Nanobody substitutions against a bacterial sigma-70 family factor

The target is a bacterial sigma-70 family RNA polymerase sigma factor: MAFYASEHASQVRRAYLLVRSNELANDIVHDAMVGVWRRWPLENPAGYLSRSVLNGCRDAGRRRVSRADLLGRLRTDPVDSQPSEHLDDVLMALPFNQRAAVVLRFYCGWSTKEIAAAMDCPANSVGPWITRGLERMRRELS

The starting nanobody, numbered sequentially along the chain, is: QVQLVESGGGLVQPGRSLRLSCAASGYPLSRFQIAWYRQAPGKQRELVASIAGDGRTNYADSVKGRFTISRDNGKNTVYLQMNSLKPEDTAVYYCNVPLLDYWGQGTQVTVSS

Computed backbone of the complex, before any changes:
């Protein structure tokens, strides 16, 4: 219970920043928590959880193109064209690894080492993802 | 477009306190990492403190224990409380959104007898 209470809100917020759907973010975190629970005790349950959540977000992103084609015409809402929604759209247009690295770095404040551990990648992969992601974002927002 | 306005700088004696404010318009600061930088004349700009969207903070070693960064989401404002000020804290202080490379105009802090 204490682990759940301490991690749940931050993981859902992080997942939401990556998939931009409350329902999907909650589902992703729920499934990741079940995985932690089934393997309890773990030496690093927070690290396992973060990796599982990111993997869930990545998998959801792959299915997004297909679903966006089906729902995009019906769910595009010009009434909600706020500056914050334009930034959200630009983030969602990034390839997943770039989007995740940018979100973890600039919304969550994570170090390169923390990002690399959570994304299960070499530390020297993180810098290029951030650079490419920022370049695209700044171009799209100008 | 995010616009950042710093305020709260001034001339103070060593040992005194100031609180800097960074107010934003155009997007809620609550989602971004926000940073305070400072630049003394003839020196390179340096990070002072940062606060992430989830409240995680980081501080330069030179200010740990003396400065505190905080956020008031209701006012869309980030603060830098600067206690026990020293002459070496004299600089222009800038608020920055690292994600978007947006900078405020800066506010001067001068610590002098």
């Amino acid at each position: 219970m204490a682990f759940y209470a301490s991690e749940h809100a931050s993981q859902v917020r992080r997942a939401y920043l990556l998939v931009r759907s409350n329902e999907l973010a909650n589902d992703i975190v729920h499934d990741a928590m079940v995985g932690v629970w089934r393997r309890w005790p773990l030496e690093n349950p927070a690290g396992y959880l973060s990796r599982s959540v990111l993997n869930g977000c990545r998998d959801a992103g792959r299915r997004r193109v297909s679903r966006a084609d089906l729902l995009g015409r019906l769910r595009t809402d010009p009434v909600d064209s706020q500056p914050s929604e334009h930034l959200d759209d630009v983030l969602m247009a990034l390839p997943f690894n770039q989007r995740a690295a940018v979100v973890l770095r600039f919304y969550c404040g994570w170090s390169t080492k923390e990002i690399a551990a959570a994304m299960d990648c070499p530390a020297n992969s993180v810098g290029p993802w951030i650079t490419r992601g920022l370049e695209r974002m700044r171009r799209e927002l100008s | 477009q995010v616009q950042l306005v710093e305020s709260g700088g001034g001339l103070v004696q060593p040992g005194r306190s100031l609180r800097l404010s960074c107010a934003a318009s155009g997007y809620p600061l609550s989602r971004f990492q926000i940073a305070w930088y400072r630049q003394a004349p003839g020196k390179q700009r340096e990070l002072v403190a940062s606060i992430a969207g989830d409240g995680r903070t980081n501080y330069a070693d030179s200010v740990k224990g003396r400065f505190t960064i905080s956020r008031d989401n209701g006012k869309n404002t980030v603060y830098l409380q600067m206690n026990s000020l020293k002459p070496e804290d004299t600089a222009v202080y800038y608020c920055n959104v690292p994600l978007l490379d947006y900078w405020g105009q800066g506010t001067q802090v001068t610590v002098s007898s």

Every structure and effect on binding described here comes from computation, not measurement.

The first mutant is R31L, in CDR1. The nanobody's Arg31 forms a salt bridge with target Asp88 and rests on Tyr107, but also lies near the like-charged Arg20. Predicted affinity is essentially unchanged, so the starting design remains the parent, the best design so far. Leu31 packs against target Leu87 instead, and losing the salt bridge may be offset by that contact and relief from repulsion.

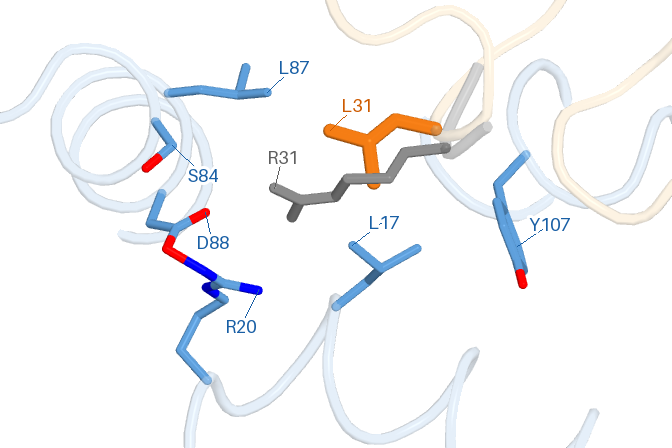
R31L, with the old side chain in gray, the new one in orange, and target residues including Arg20, Leu87 and Asp88 in blue. Throughout, dashed lines are the polar contacts of just the one model drawn; only those that persist from model to model count as bonds in the text.

G53D alters a CDR2 glycine that makes a backbone-to-backbone hydrogen bond with target Tyr107. The calculation strongly disfavors it, and Gly53 stays. No reliable binding mode emerges, so one can only guess that a carboxylate is hard to accommodate so close to the target's backbone.

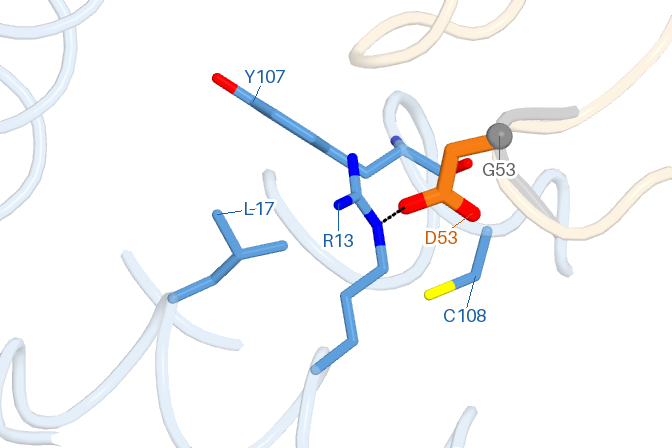
G53D with target Arg13, Leu17, Tyr107 and Cys108.

In CDR3, L100I replaces a leucine that only grazes target Arg138 and Leu141. Computed binding goes up, and this mutant becomes the parent. Ile100 settles against Leu141, suggesting that its branching better suits this hydrophobic spot. CDR1 contacts shift too, with Phe32 reaching target Leu91 and Tyr27 leaving Pro83 and Ser84, so the gain may not be purely local.

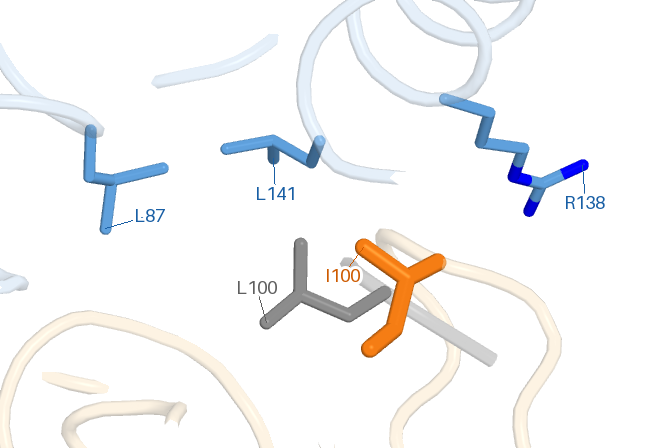
L100I with target Leu87, Arg138 and Leu141.

P28V+G53K changes CDR1's Pro28, which lies against target Pro83 and Ser84, and Gly53, now hydrogen-bonded to the backbones of target Phe106 and Tyr107. Predicted affinity decreases sharply, and neither substitution is kept. The model cannot place this nanobody with confidence. A long, charged residue at 53 is a plausible culprit, but the valine's share is unknown.

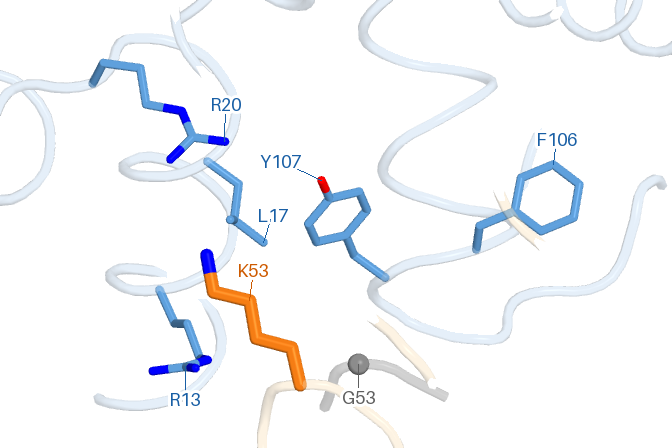
G53K with target Arg13, Arg20, Phe106 and Tyr107.

Next is D54M in CDR2, where Asp54 contacts target Tyr107 and Cys108 and shares a backbone hydrogen bond with the former. This mutant is favored by the calculation and takes over as parent. Met54 retains those interactions and also reaches target Ser10. A flexible, nonpolar chain probably covers the tyrosine and cysteine better than a carboxylate, which is costly to strip of water.

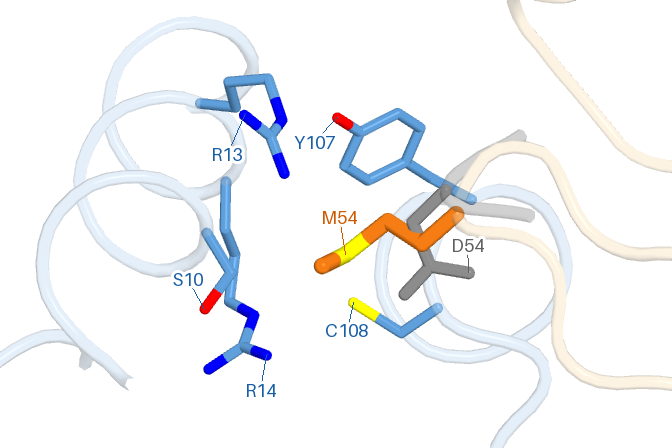
D54M with target Ser10, Arg13, Tyr107 and Cys108.

D101N removes the charge from a CDR3 aspartate lying against target Arg138. Computed binding holds steady, and the parent is retained. Asn101 makes the same contact, which suggests that the negative charge contributes little despite the neighboring arginine.

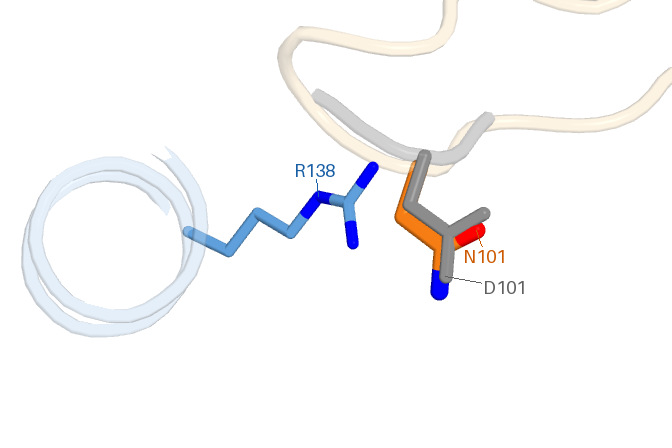
D101N with target Arg138.

R31K+Q33F changes two CDR1 residues: Arg31, salt-bridged to target Asp88, and Gln33, which touches target Phe106 and hydrogen-bonds to it through the backbone. There is no appreciable change in predicted affinity, so the pair is set aside. Lys31 loses the bridge and only brushes target Tyr107, while Phe33 keeps the Phe106 contact without the hydrogen bond. Compensation is possible, but together with R31L this suggests the bridge is dispensable.

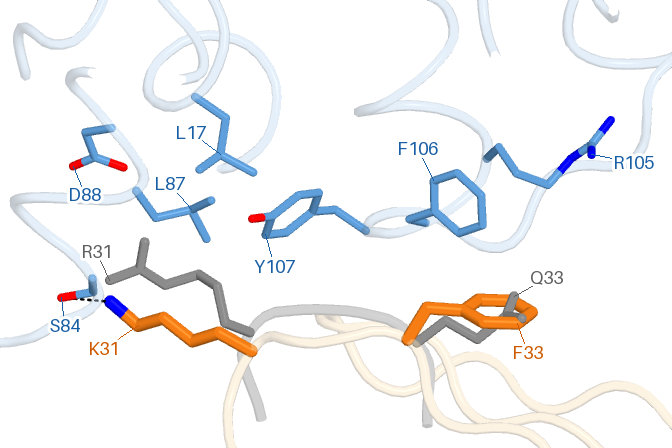
R31K+Q33F with target Asp88, Phe106 and Tyr107.

G53P puts a ring in place of the glycine whose backbone bonds to target Phe106 and Tyr107. Predicted affinity increases, and Pro53 joins Ile100 and Met54 in the parent. Both of the glycine's hydrogen bonds disappear, but the proline packs against Tyr107. Nearby, Ala52 meets target Cys108, Met54 reaches target Arg13, and Gln33 moves its hydrogen bond to the backbone of target Arg105. Proline may hold CDR2 in a shape that fits this surface.

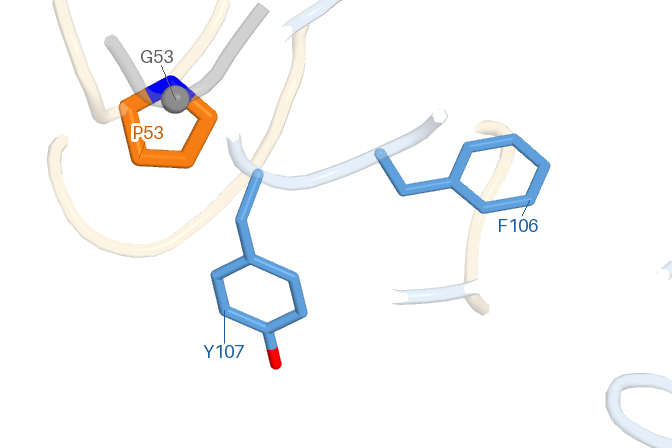
G53P with target Phe106 and Tyr107.

R56H shortens a CDR2 arginine that lies across target Gly109 and Trp110 and forms a salt bridge with Glu114. Computed binding goes down steeply, so Arg56 stays. His56 contacts Gly109 and bonds to its backbone, but loses Trp110 and Glu114, and the nanobody's Asn58 gives up its own bond to Gly109. Histidine probably lacks the reach and dependable positive charge to serve both the tryptophan and the glutamate.

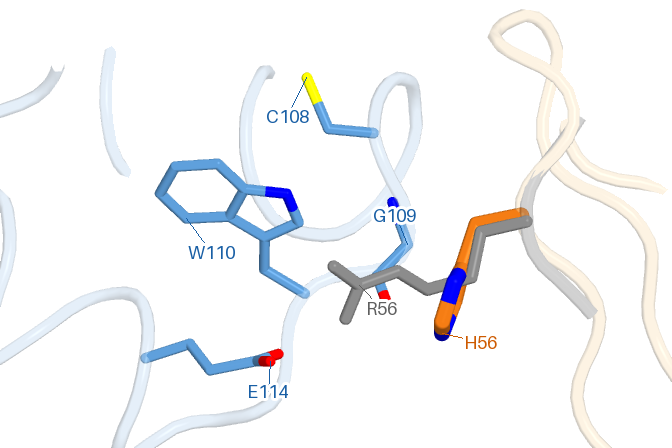
R56H with target Gly109, Trp110 and Glu114.

N58D swaps amide for acid at a CDR2 asparagine hydrogen-bonded to the backbone of target Gly109. The calculation disfavors it, and the parent stands. Asp58 scarcely meets Gly109, and Gln33 loses its bond to target Arg105. The likely explanation is that asparagine donates a hydrogen bond to a backbone carbonyl, which a charged aspartate cannot do.

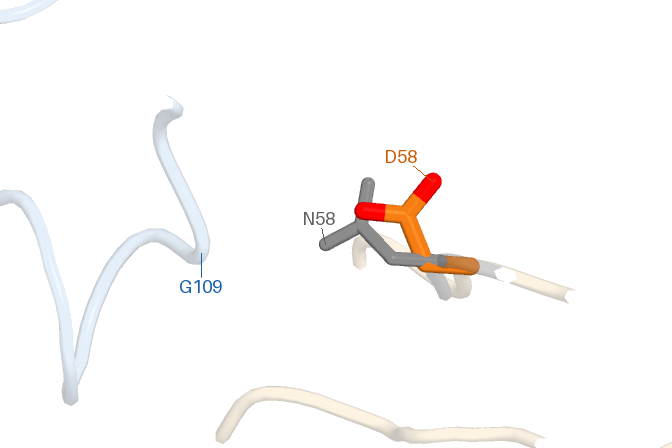
N58D with target Gly109.

P53A replaces the proline resting on target Tyr107 with alanine. Predicted affinity decreases markedly, and Pro53 is kept. Ala53 still touches Tyr107 and even adds backbone hydrogen bonds with it and target Arg13. Gln33 returns to bonding with target Phe106 instead of Arg105, and Asn58 lets go of target Gly109. These contacts do not readily explain so large a drop, but it fits the idea that proline's constraint on the loop matters more than small size or extra hydrogen bonds.

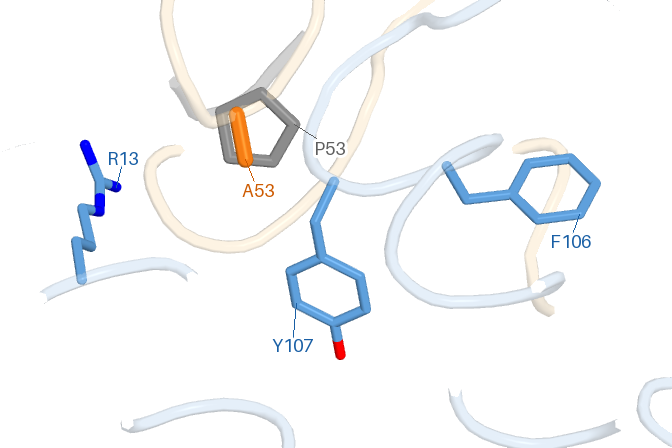
P53A with target Arg13, Phe106 and Tyr107.

A52D+N58Y alters two CDR2 residues, Ala52 against target Cys108 and Asn58 bonded to target Gly109. The pair is heavily disfavored by the calculation and is dropped. No trustworthy complex is predicted. Burying a charge at 52 or forcing a bulky ring in at 58 could each be responsible.

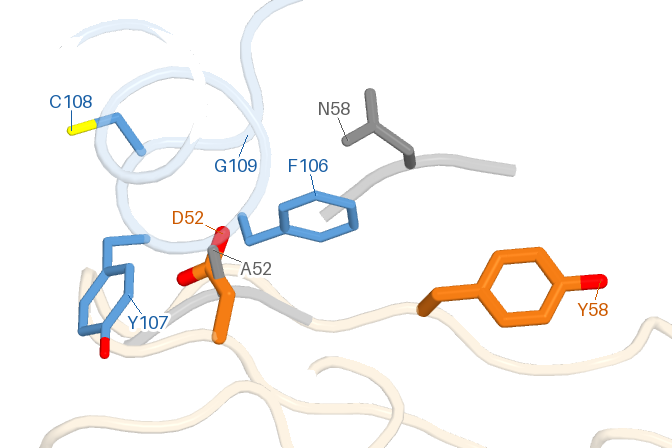
A52D+N58Y with target Phe106, Tyr107, Cys108 and Gly109.

In CDR3, P98E changes a proline that touches target Phe106 and hydrogen-bonds through its backbone to target Arg138. Computed binding stays about level, and the parent keeps Pro98. Glu98 preserves both interactions, although Gln33 loses its bond to target Arg105. A main-chain bond needs no particular side chain, which may explain the tolerance.

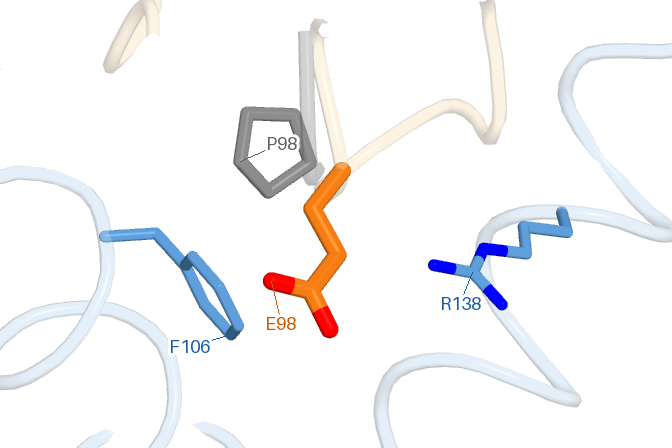
P98E with target Phe106 and Arg138.

L99V+D101F also falls in CDR3. Leu99 nestles among target Leu87, Phe106, Tyr107 and Met137, with a backbone hydrogen bond to Arg138, which Asp101 also touches. Predicted affinity decreases substantially, and both are discarded. Val99 keeps only Leu87 and Phe106, and the backbone bonds from positions 98 and 99 to Arg138 vanish. Phe101 stays on Arg138 and adds target Leu134. Valine is probably too short to fill the hydrophobic site, though the phenylalanine could also displace the loop.

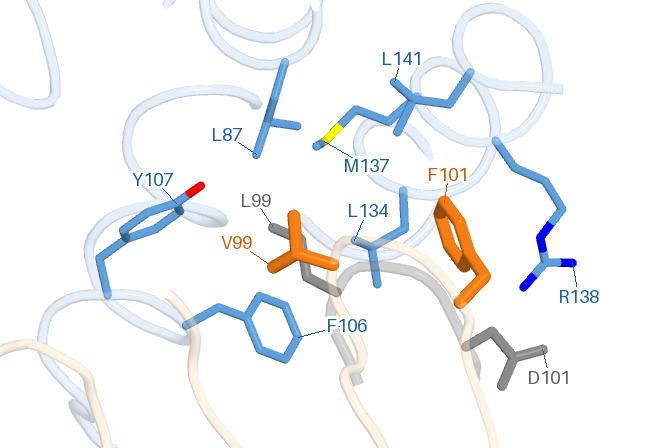
L99V+D101F with target Leu87, Phe106, Tyr107, Leu134, Met137 and Arg138.

Q33M+D101P replaces Gln33, which contacts target Phe106 and bonds to the Arg105 backbone, and Asp101, beside target Arg138. Computed binding goes up, making this the new parent. Met33 keeps the Phe106 contact without the hydrogen bond, Pro101 lies against Arg138, and the backbone of Ile100 gains a bond to that arginine. Methionine may suit the aromatic surface and proline may steady CDR3, but their contributions cannot be separated.

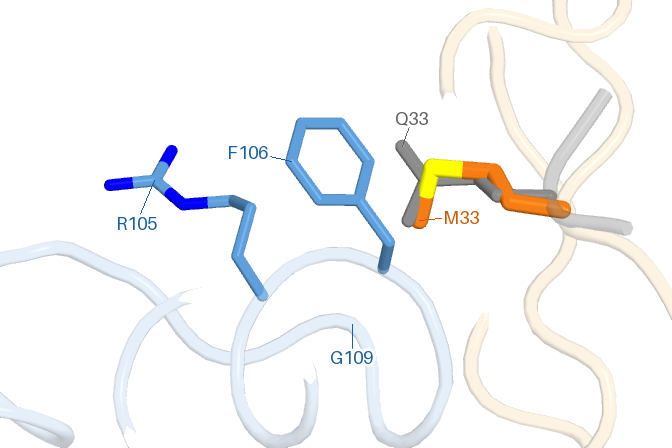
Q33M with target Arg105, Phe106 and Gly109.

That mutant is the best overall. It carries Q33M+G53P+D54M+L100I+D101P, with a confidently modelled interface and much higher predicted affinity than the starting design: QVQLVESGGGLVQPGRSLRLSCAASGYPLSRFMIAWYRQAPGKQRELVASIAPMGRTNYADSVKGRFTISRDNGKNTVYLQMNSLKPEDTAVYYCNVPLIPYWGQGTQVTVSS

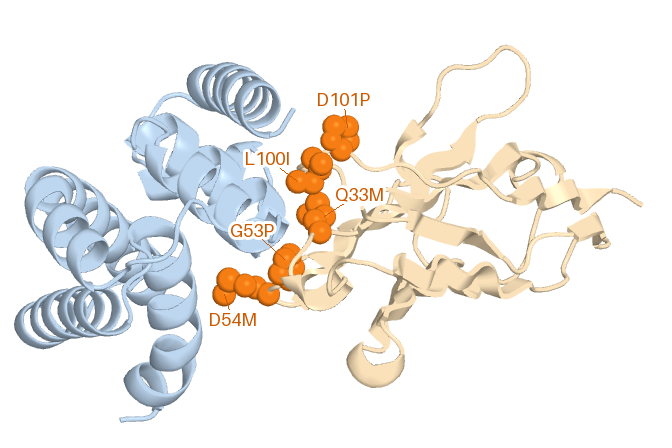
The whole final complex, with the target in pale blue, the nanobody in pale orange and side chains that differ from the start as orange spheres.

The predictions favor a binder that covers the target's Phe106, Tyr107 and Cys108 with nonpolar side chains. In CDR2, that means proline at 53 and methionine at 54, with alanine retained at 52. In CDR3, they favor keeping Leu99 among target Leu87, Phe106, Tyr107 and Met137, placing isoleucine at 100, and preserving the backbone hydrogen bonds from positions 98 to 100 to target Arg138. Met33 and Pro101 are supported only as a pair.

The polar side chains that matter most in the calculation are the nanobody's Arg56, spanning target Trp110 and Glu114, and Asn58, bonded to the target's Gly109 backbone. Positions 31, 98 and 101 look more forgiving of changes in charge. The predictions argue against alanine or aspartate at 53, histidine at 56 and aspartate at 58. Lysine at 53, valine at 28 or 99, aspartate at 52, tyrosine at 58 and phenylalanine at 101 also call for caution, though each was disfavored only as part of a pair.